A tyrosine on one helix of the target, a bacterial CoA-binding domain-containing protein, hydrogen-bonds to the backbone of the starting nanobody's CDR3 loop. Beside it lies a largely nonpolar patch bordered by glutamates. All structures here are computed, and every statement about binding comes from a prediction rather than a measurement.

The target sequence is: MSKTLVVGASTNPGRYSNTAIRRLVDNNIETTAFGIRGGTVSGVQIKDNLVDFQNIDTVTLYLSPKNQKEYYQQVVDLKPKRVIFNPGTENPEFYKILENAGIAVEVSCTLVLLATGQY

The starting nanobody is: QVQLVESGGGSVQPGGSLRLSCVVSGYTSGIFGIGWFRQVPGKGLEWVSGIFLRSGRTYYADSVKGRFTISQDNAKNTVYLQMNSLKPEDTAMYYCAAFRGLGPPGKPFEYWGKGTQVTVSS

The two are predicted to dock like this:
Amino acid sequence: MSKTLVVGASTNPGRYSNTAIRRLVDNNIETTAFGIRGGTVSGVQIKDNLVDFQNIDTVTLYLSPKNQKEYYQQVVDLKPKRVIFNPGTENPEFYKILENAGIAVEVSCTLVLLATGQY
Amino acid sequence: QVQLVESGGGSVQPGGSLRLSCVVSGYTSGIFGIGWFRQVPGKGLEWVSGIFLRSGRTYYADSVKGRFTISQDNAKNTVYLQMNSLKPEDTAMYYCAAFRGLGPPGKPFEYWGKGTQVTVSS
Repeated sequence: MSKTLVVGASTNPGRYSNTAIRRLVDNNIETTAFGIRGGTVSGVQIKDNLVDFQNIDTVTLYLSPKNQKEYYQQVVDLKPKRVIFNPGTENPEFYKILENAGIAVEVSCTLVLLATGQY
Repeated sequence: QVQLVESGGGSVQPGGSLRLSCVVSGYTSGIFGIGWFRQVPGKGLEWVSGIFLRSGRTYYADSVKGRFTISQDNAKNTVYLQMNSLKPEDTAMYYCAAFRGLGPPGKPFEYWGKGTQVTVSS
């Protein structure tokens, strides 16, 4: 199974990124998490430095386009096969950056993909 | 406020084709995706196919891959399900459903149509 990094992770159960971590783990997907506040969700430690992650196949974004800007190069440097833009995170500027780096862009919803077996 | 209306159901013989339509009305600009589900009486809902409207990316359950095609016509606020090579096992009530990504995280499809019946029989 391919390793996933949740960017914009939160311990707040009202946040979609929190539910995404829980659903990824429930679906037996190797899950890692990045967020500025730290914490743990479903046994996944939320780290606050993107350079700490290796061998990431999929990045799933739970950051607004504004908050994505400071992470463009760091996400590219992770060299994932794909980056998923969930509802509210759509960012055509970043699509272009990722595509120029050979990284697939998916404008979709991680929760729907998990619920339908299409992750 | 969002309403989904399915149409295009009917009876066909095995091997036949039907095209279902899902017309979305009301507050439509916030709809992120449309899915088709089906239900045989006495059984649970089965997801069939989905489309993410902004990217056009499509997905299919294994049971319908190669036979069904989902598509959109944004000018008509309509999503289609083209069903080819129909089998008796495809007999069901077909529903379209929409999600915006703003509802409860455990329940992604927020809006549902009332369904259209598809019957495949000799």

Numbering runs sequentially along each chain, not by an antibody scheme. Substitutions are always in the binder, and each variant is made from and compared with the incumbent, the best design so far.

The first variant makes F99Y, G101A and F109R in CDR3. F99 rests on target C109 and V112, F109 also meets V112, and the G101 backbone hydrogen-bonds to target Y16. The modelled interaction gets much weaker, and no reliable pose emerges. A charge beside the nonpolar valine could be costly, but the three effects cannot be separated.

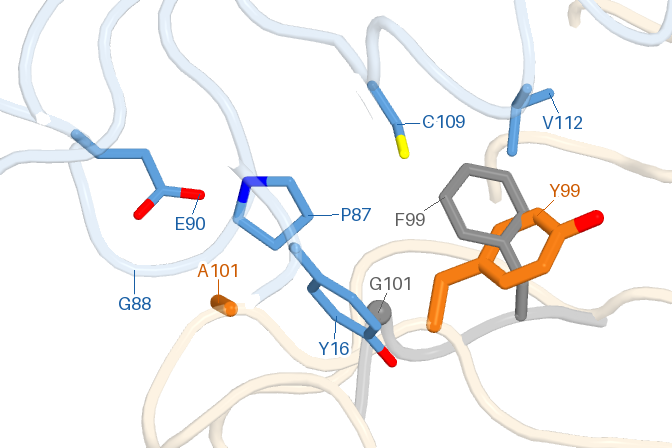
F99Y and G101A near target Y16, C109 and V112, with old side chains gray, new ones orange and target residues blue. The close-ups each come from a single predicted structure, whose polar contacts are dashed; some don't hold up in repeat predictions, and the text doesn't count them.

Next come F52E, F99Y and P105Q. F52, in CDR2, covers target S108, C109, V112 and L113, sharing that patch with F99, while P105 in CDR3 lies against target Y16 and T19. The set is predicted to be very damaging and leaves the binder's placement uncertain. Burying a carboxylate on a nonpolar surface is one plausible cause.

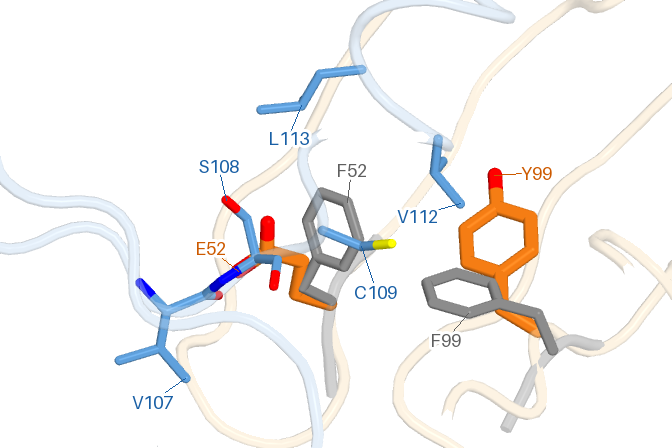
F52E and F99Y, laid onto the incumbent's pose beside target C109, V112 and L113.

F52L alone puts a smaller, aliphatic side chain where the ring meets target S108, C109, V112 and L113. This variant is predicted to bind worse, with no dependable pose. Hydrophobicity by itself seems insufficient, perhaps because leucine lacks the broad, flat face of phenylalanine.

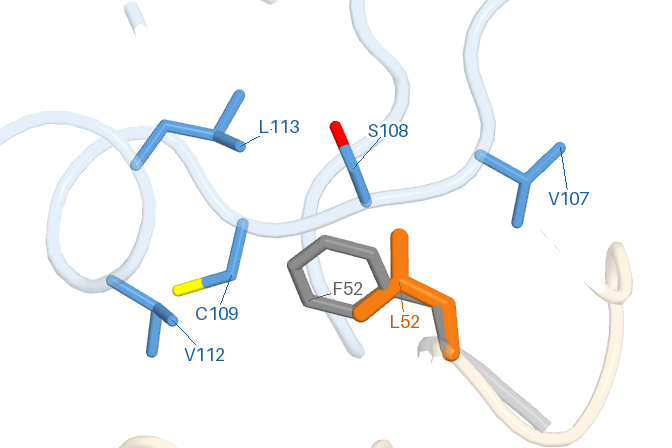
F52L, overlaid on the incumbent's pose near target S108, C109, V112 and L113.

Another variant combines S55L and R57Y in CDR2 with G106D in CDR3. S55 hydrogen-bonds to the backbone of target V107, R57 forms a salt bridge with target E106, and G106 only grazes target R23. The combination is predicted to improve binding greatly and becomes the incumbent.

L55 now nestles against target Y95 and V107, Y57 lies along E106, and D106 still hardly reaches R23. Binder R54 gains contact with target V107, and binder Y59 with target T116. Exposed polar bonds compete with water, so trading them for nonpolar packing may explain the gain, though no substitution is tested alone.

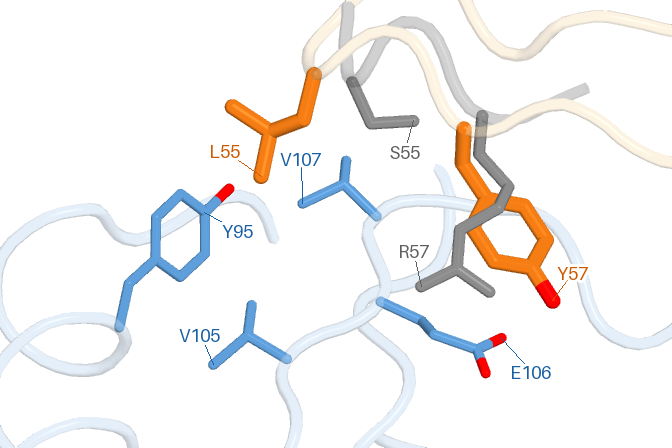
S55L and R57Y beside target Y95, E106 and V107.

On this new background, F52Y adds a hydroxyl to the ring covering target S108, C109, V112 and L113. It is predicted to weaken binding sharply, and the complex cannot be modelled with confidence. The patch probably offers the hydroxyl too little room or no suitable partner.

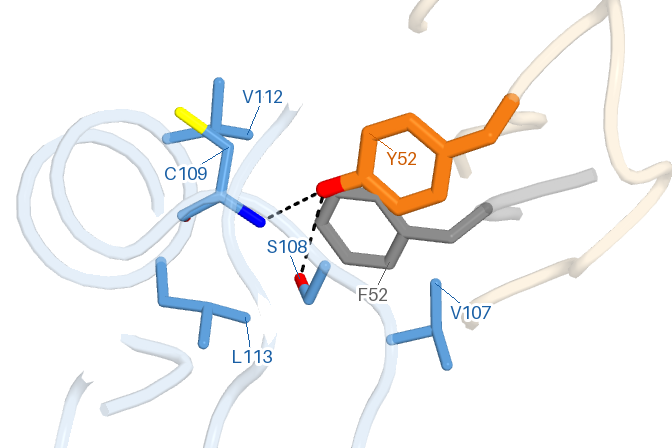
F52Y among target S108, C109, V112 and L113.

F32V, L55Y and Y59W are tried together. F32, in CDR1, touches target P87, V107 and S108; L55 meets Y95 and V107; and Y59, in CDR2, spans V112, L113, T116 and Q118. Predicted binding is far worse, without a trustworthy pose. Shrinking one side chain while enlarging two could leave both a gap and crowding.

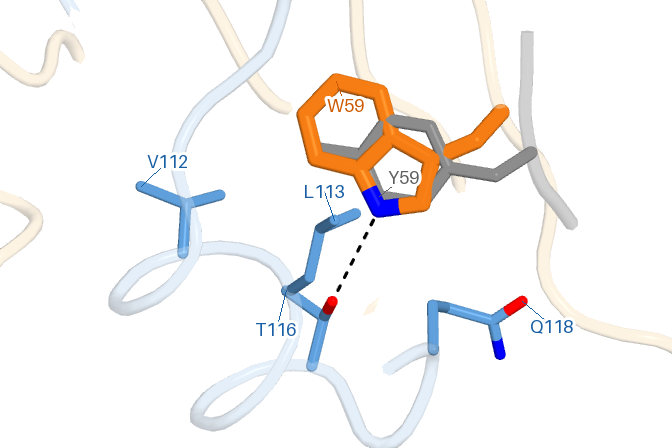
Y59W beside target V112, L113, T116 and Q118.

The next substitutions are R54G, F99L and D106L. R54, in CDR2, makes a salt bridge with target E90 and leans on V107, F99 touches target V112, and D106 skims target R23. They are predicted to impair binding severely, and no clear arrangement results. Glycine cannot keep the salt bridge, which may account for part of the loss.

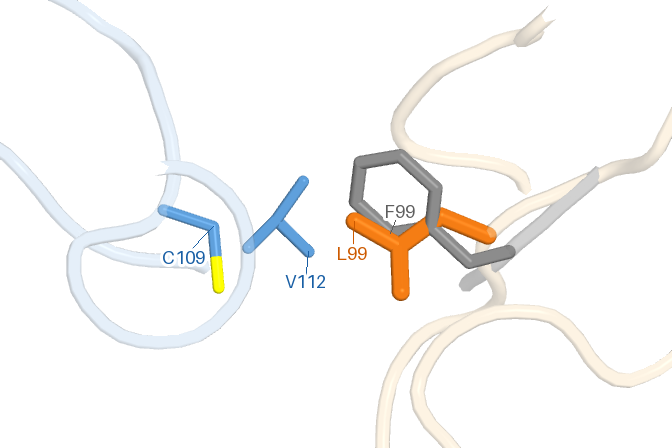
F99L, placed on the incumbent's pose near target C109 and V112.

Y59R replaces the ring lying across target V112, L113, T116 and Q118 with a flexible, charged chain. The modelled interaction becomes much weaker. R59 forms a salt bridge with target E106, and both touches Q118 and hydrogen-bonds to its backbone, but it leaves the helix residues. Binder L55 also loses target Y95, and framework Y60 loses its backbone bond to target Q118. The new ion pair apparently cannot repay those losses.

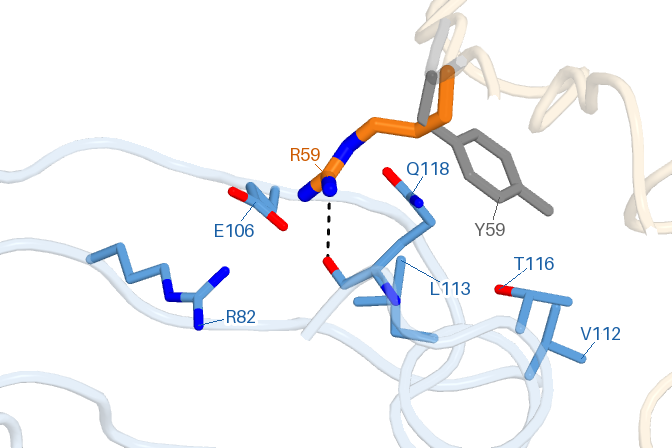
Y59R with target E106, V112, L113, T116 and Q118.

F52L returns alongside L55R and F99I. F52 and F99 share the surface around target V112, and L55 sits on target Y95 and V107. This variant is predicted to bind far worse and finds no convincing pose. F52L was already unfavorable alone, and a charge at position 55 may add to the cost.

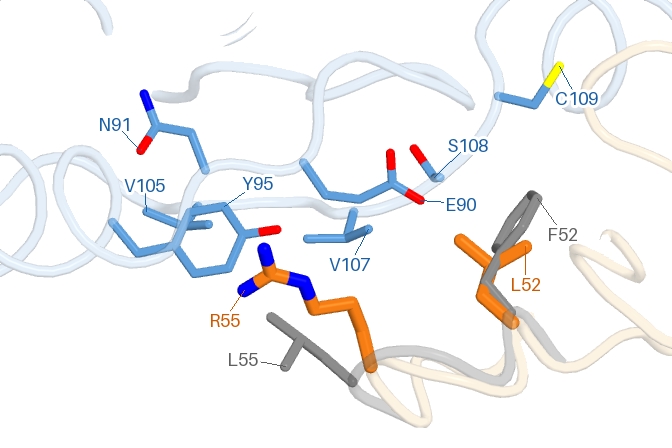
F52L and L55R, superimposed on the incumbent's pose near target Y95, V107 and C109.

P108L changes a CDR3 proline that touches target V112. The substitution is predicted to be advantageous and is carried forward. L108 keeps V112 and also reaches target L111, so the longer side chain probably helps by covering more of the helix's nonpolar face.

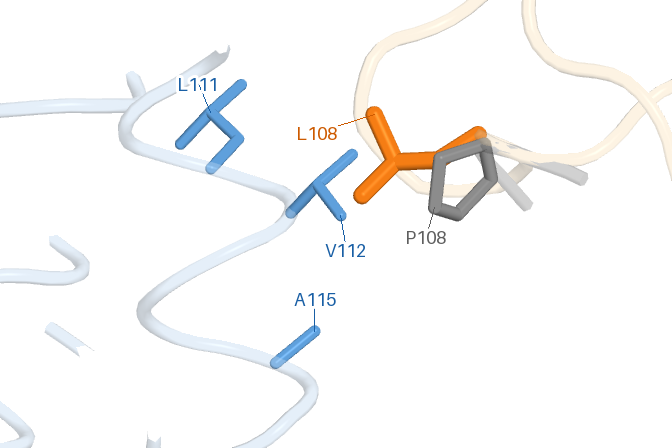
P108L beside target L111, V112 and A115.

G101L gives a side chain to the glycine whose backbone bonds to target Y16. It is predicted to be highly damaging, and the binder's position becomes uncertain. The loop may lack space for leucine, or may need backbone angles that glycine adopts most easily.

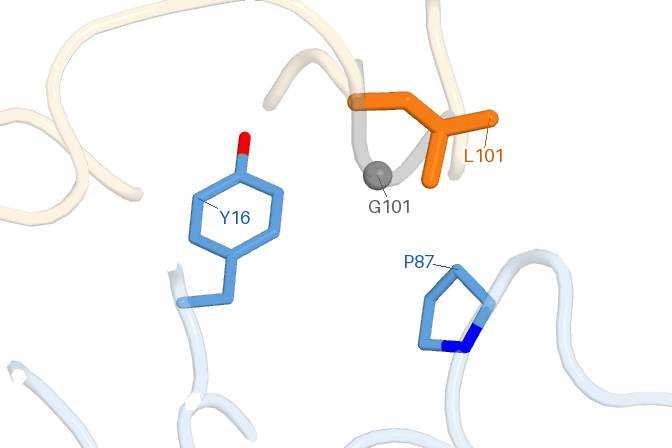
G101L near target Y16 and P87.

L55I, Y57L and F99Y follow. In the incumbent, L55 touches target Y95 and V107, Y57 touches E106, and F99 touches P87, C109 and V112. The modelled interaction gets weaker. L57 and Y99 keep their predecessors' partners, but I55 loses target Y95 and binder Y59 loses target V112. Isoleucine branches closer to the backbone than leucine, which might shorten its reach, although the other substitutions could contribute.

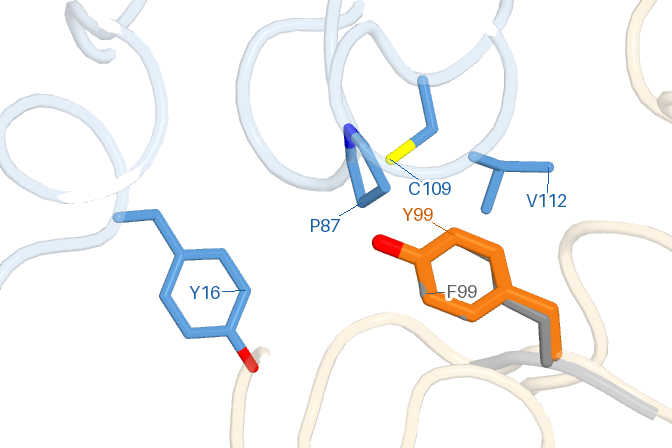
F99Y among target P87, C109 and V112.

Another set is F32P, G103D and P105Q. F32 by now contacts target N86, P87, E90, V107 and S108, while in CDR3 the G103 backbone bonds to target Y16 and P105 rests on Y16 and T19. Binding is predicted to weaken greatly, with no credible pose. Changing prolines and glycines alters backbone freedom, so either loop could be distorted.

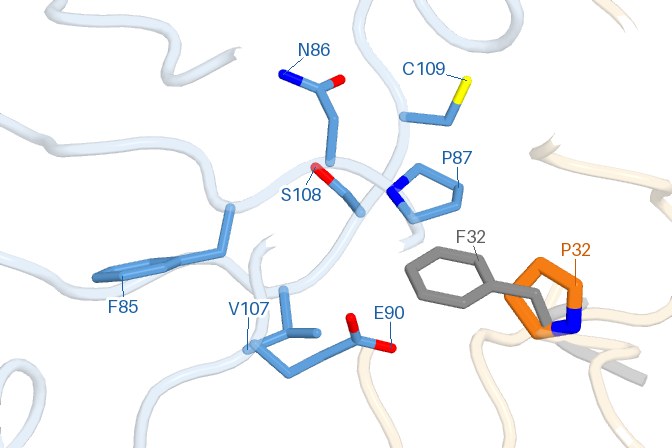
F32P, laid onto the incumbent's pose near target N86, P87, E90, V107 and S108.

F32I, F99M and G101W change the two rings that share target P87 and the glycine bonded to target Y16. The variant is predicted to bind much worse. Without a reliable pose, contacts cannot explain why, but bulk at position 101 is a suspect given the result for G101L.

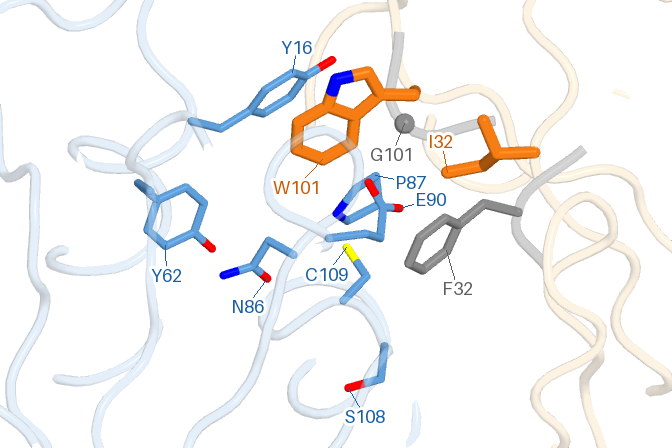
F32I and G101W near target Y16, P87 and S108.

F99H, R100S and L102Q all fall in CDR3. F99 lies on target P87, C109 and V112, whereas R100 only brushes P87 and L102 scarcely meets Y16. Together they are predicted to strengthen binding, and this variant becomes the incumbent.

H99 retains target C109 and V112, and S100 has no persistent contact. The Q102 backbone bonds to target Y16 as G101 lets go, and the P105 backbone gains a hydrogen bond to target R23. The loop seems to settle differently against the target, but no single substitution can take the credit.

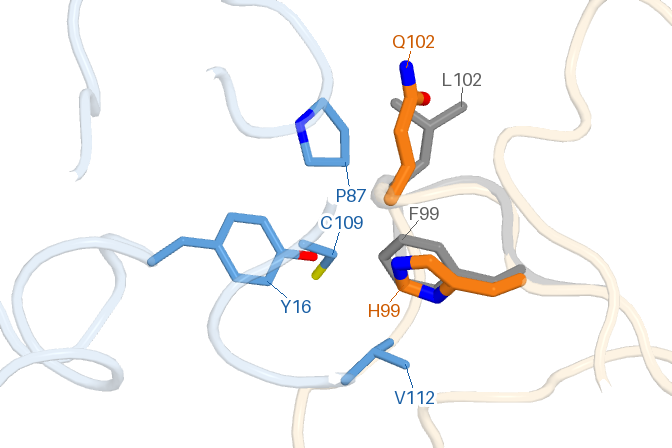
F99H and L102Q beside target Y16, P87, C109 and V112.

L55S and Y57R restore two starting residues, accompanied by P105Y. L55 and Y57 cover target Y95, V107 and E106, while P105 contacts target Y16, T19 and R23. The combination is predicted to impair binding heavily. S55 regains its bond to the V107 backbone and R57 its salt bridge with E106, but binder R54 loses V107, and Y105 touches only T19. Reduced packing in CDR2 and a poorer fit near target Y16 may both matter.

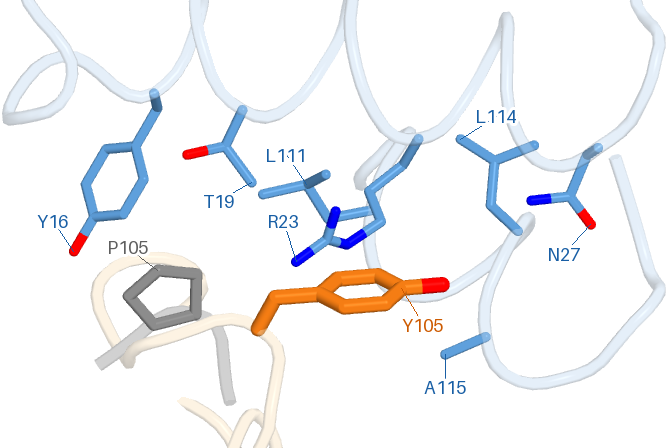
P105Y near target Y16, T19 and R23.

F52Y is then combined with Y57K and H99L. F52 covers target S108, C109, V112 and L113, Y57 lies on E106, and H99 meets C109 and V112. The modelled interaction is far weaker. Y52 picks up target V107 but loses V112, K57 finds no stable partner, and L99 keeps the histidine's contacts. Binder F32 gains target E90 and binder Y59 hydrogen-bonds to target E106, yet the backbone bonds from Q102 to Y16 and from P105 to R23 disappear. F52Y probably contributes, given its effect alone.

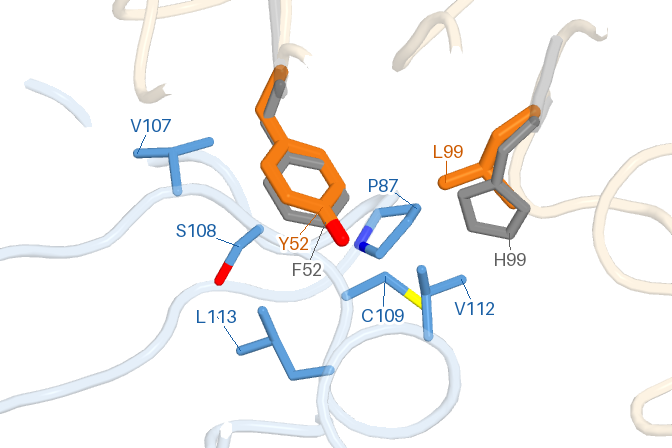
F52Y and H99L among target V107, C109, V112 and L113.

The best design overall carries S55L, R57Y, F99H, R100S, L102Q, G106D and P108L. It is predicted to bind far better than the starting nanobody, and its interface is modelled with confidence.

Its sequence is: QVQLVESGGGSVQPGGSLRLSCVVSGYTSGIFGIGWFRQVPGKGLEWVSGIFLRLGYTYYADSVKGRFTISQDNAKNTVYLQMNSLKPEDTAMYYCAAHSGQGPPDKLFEYWGKGTQVTVSS

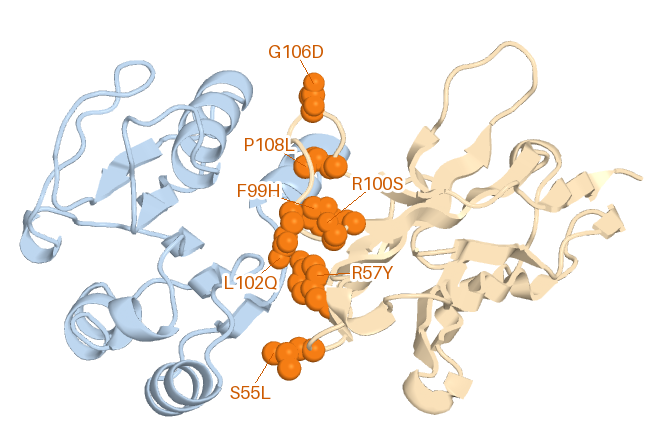
The final complex, with the target pale blue, the binder pale orange and side chains that differ from the start as orange spheres.

The predictions favor a binder that closely covers the nonpolar surface around target C109, L111, V112 and L113. Single substitutions give the clearest guidance: phenylalanine at binder position 52 over leucine or tyrosine, tyrosine at 59 over arginine, leucine at 108 over proline, and glycine at 101 over leucine. Binder F32, F109 and framework W47 extend the packing, though none is tested alone.

Grouped substitutions suggest leucine at 55 against target Y95 and V107, tyrosine at 57 against target E106, and room for histidine at 99. They also support keeping binder R54 paired with target E90, and G103 and P105 in a CDR3 that offers its backbone to target Y16 and R23. The models argue against placing charge on the nonpolar patch, adding bulk at position 101, or giving up good packing for a salt bridge to target E106.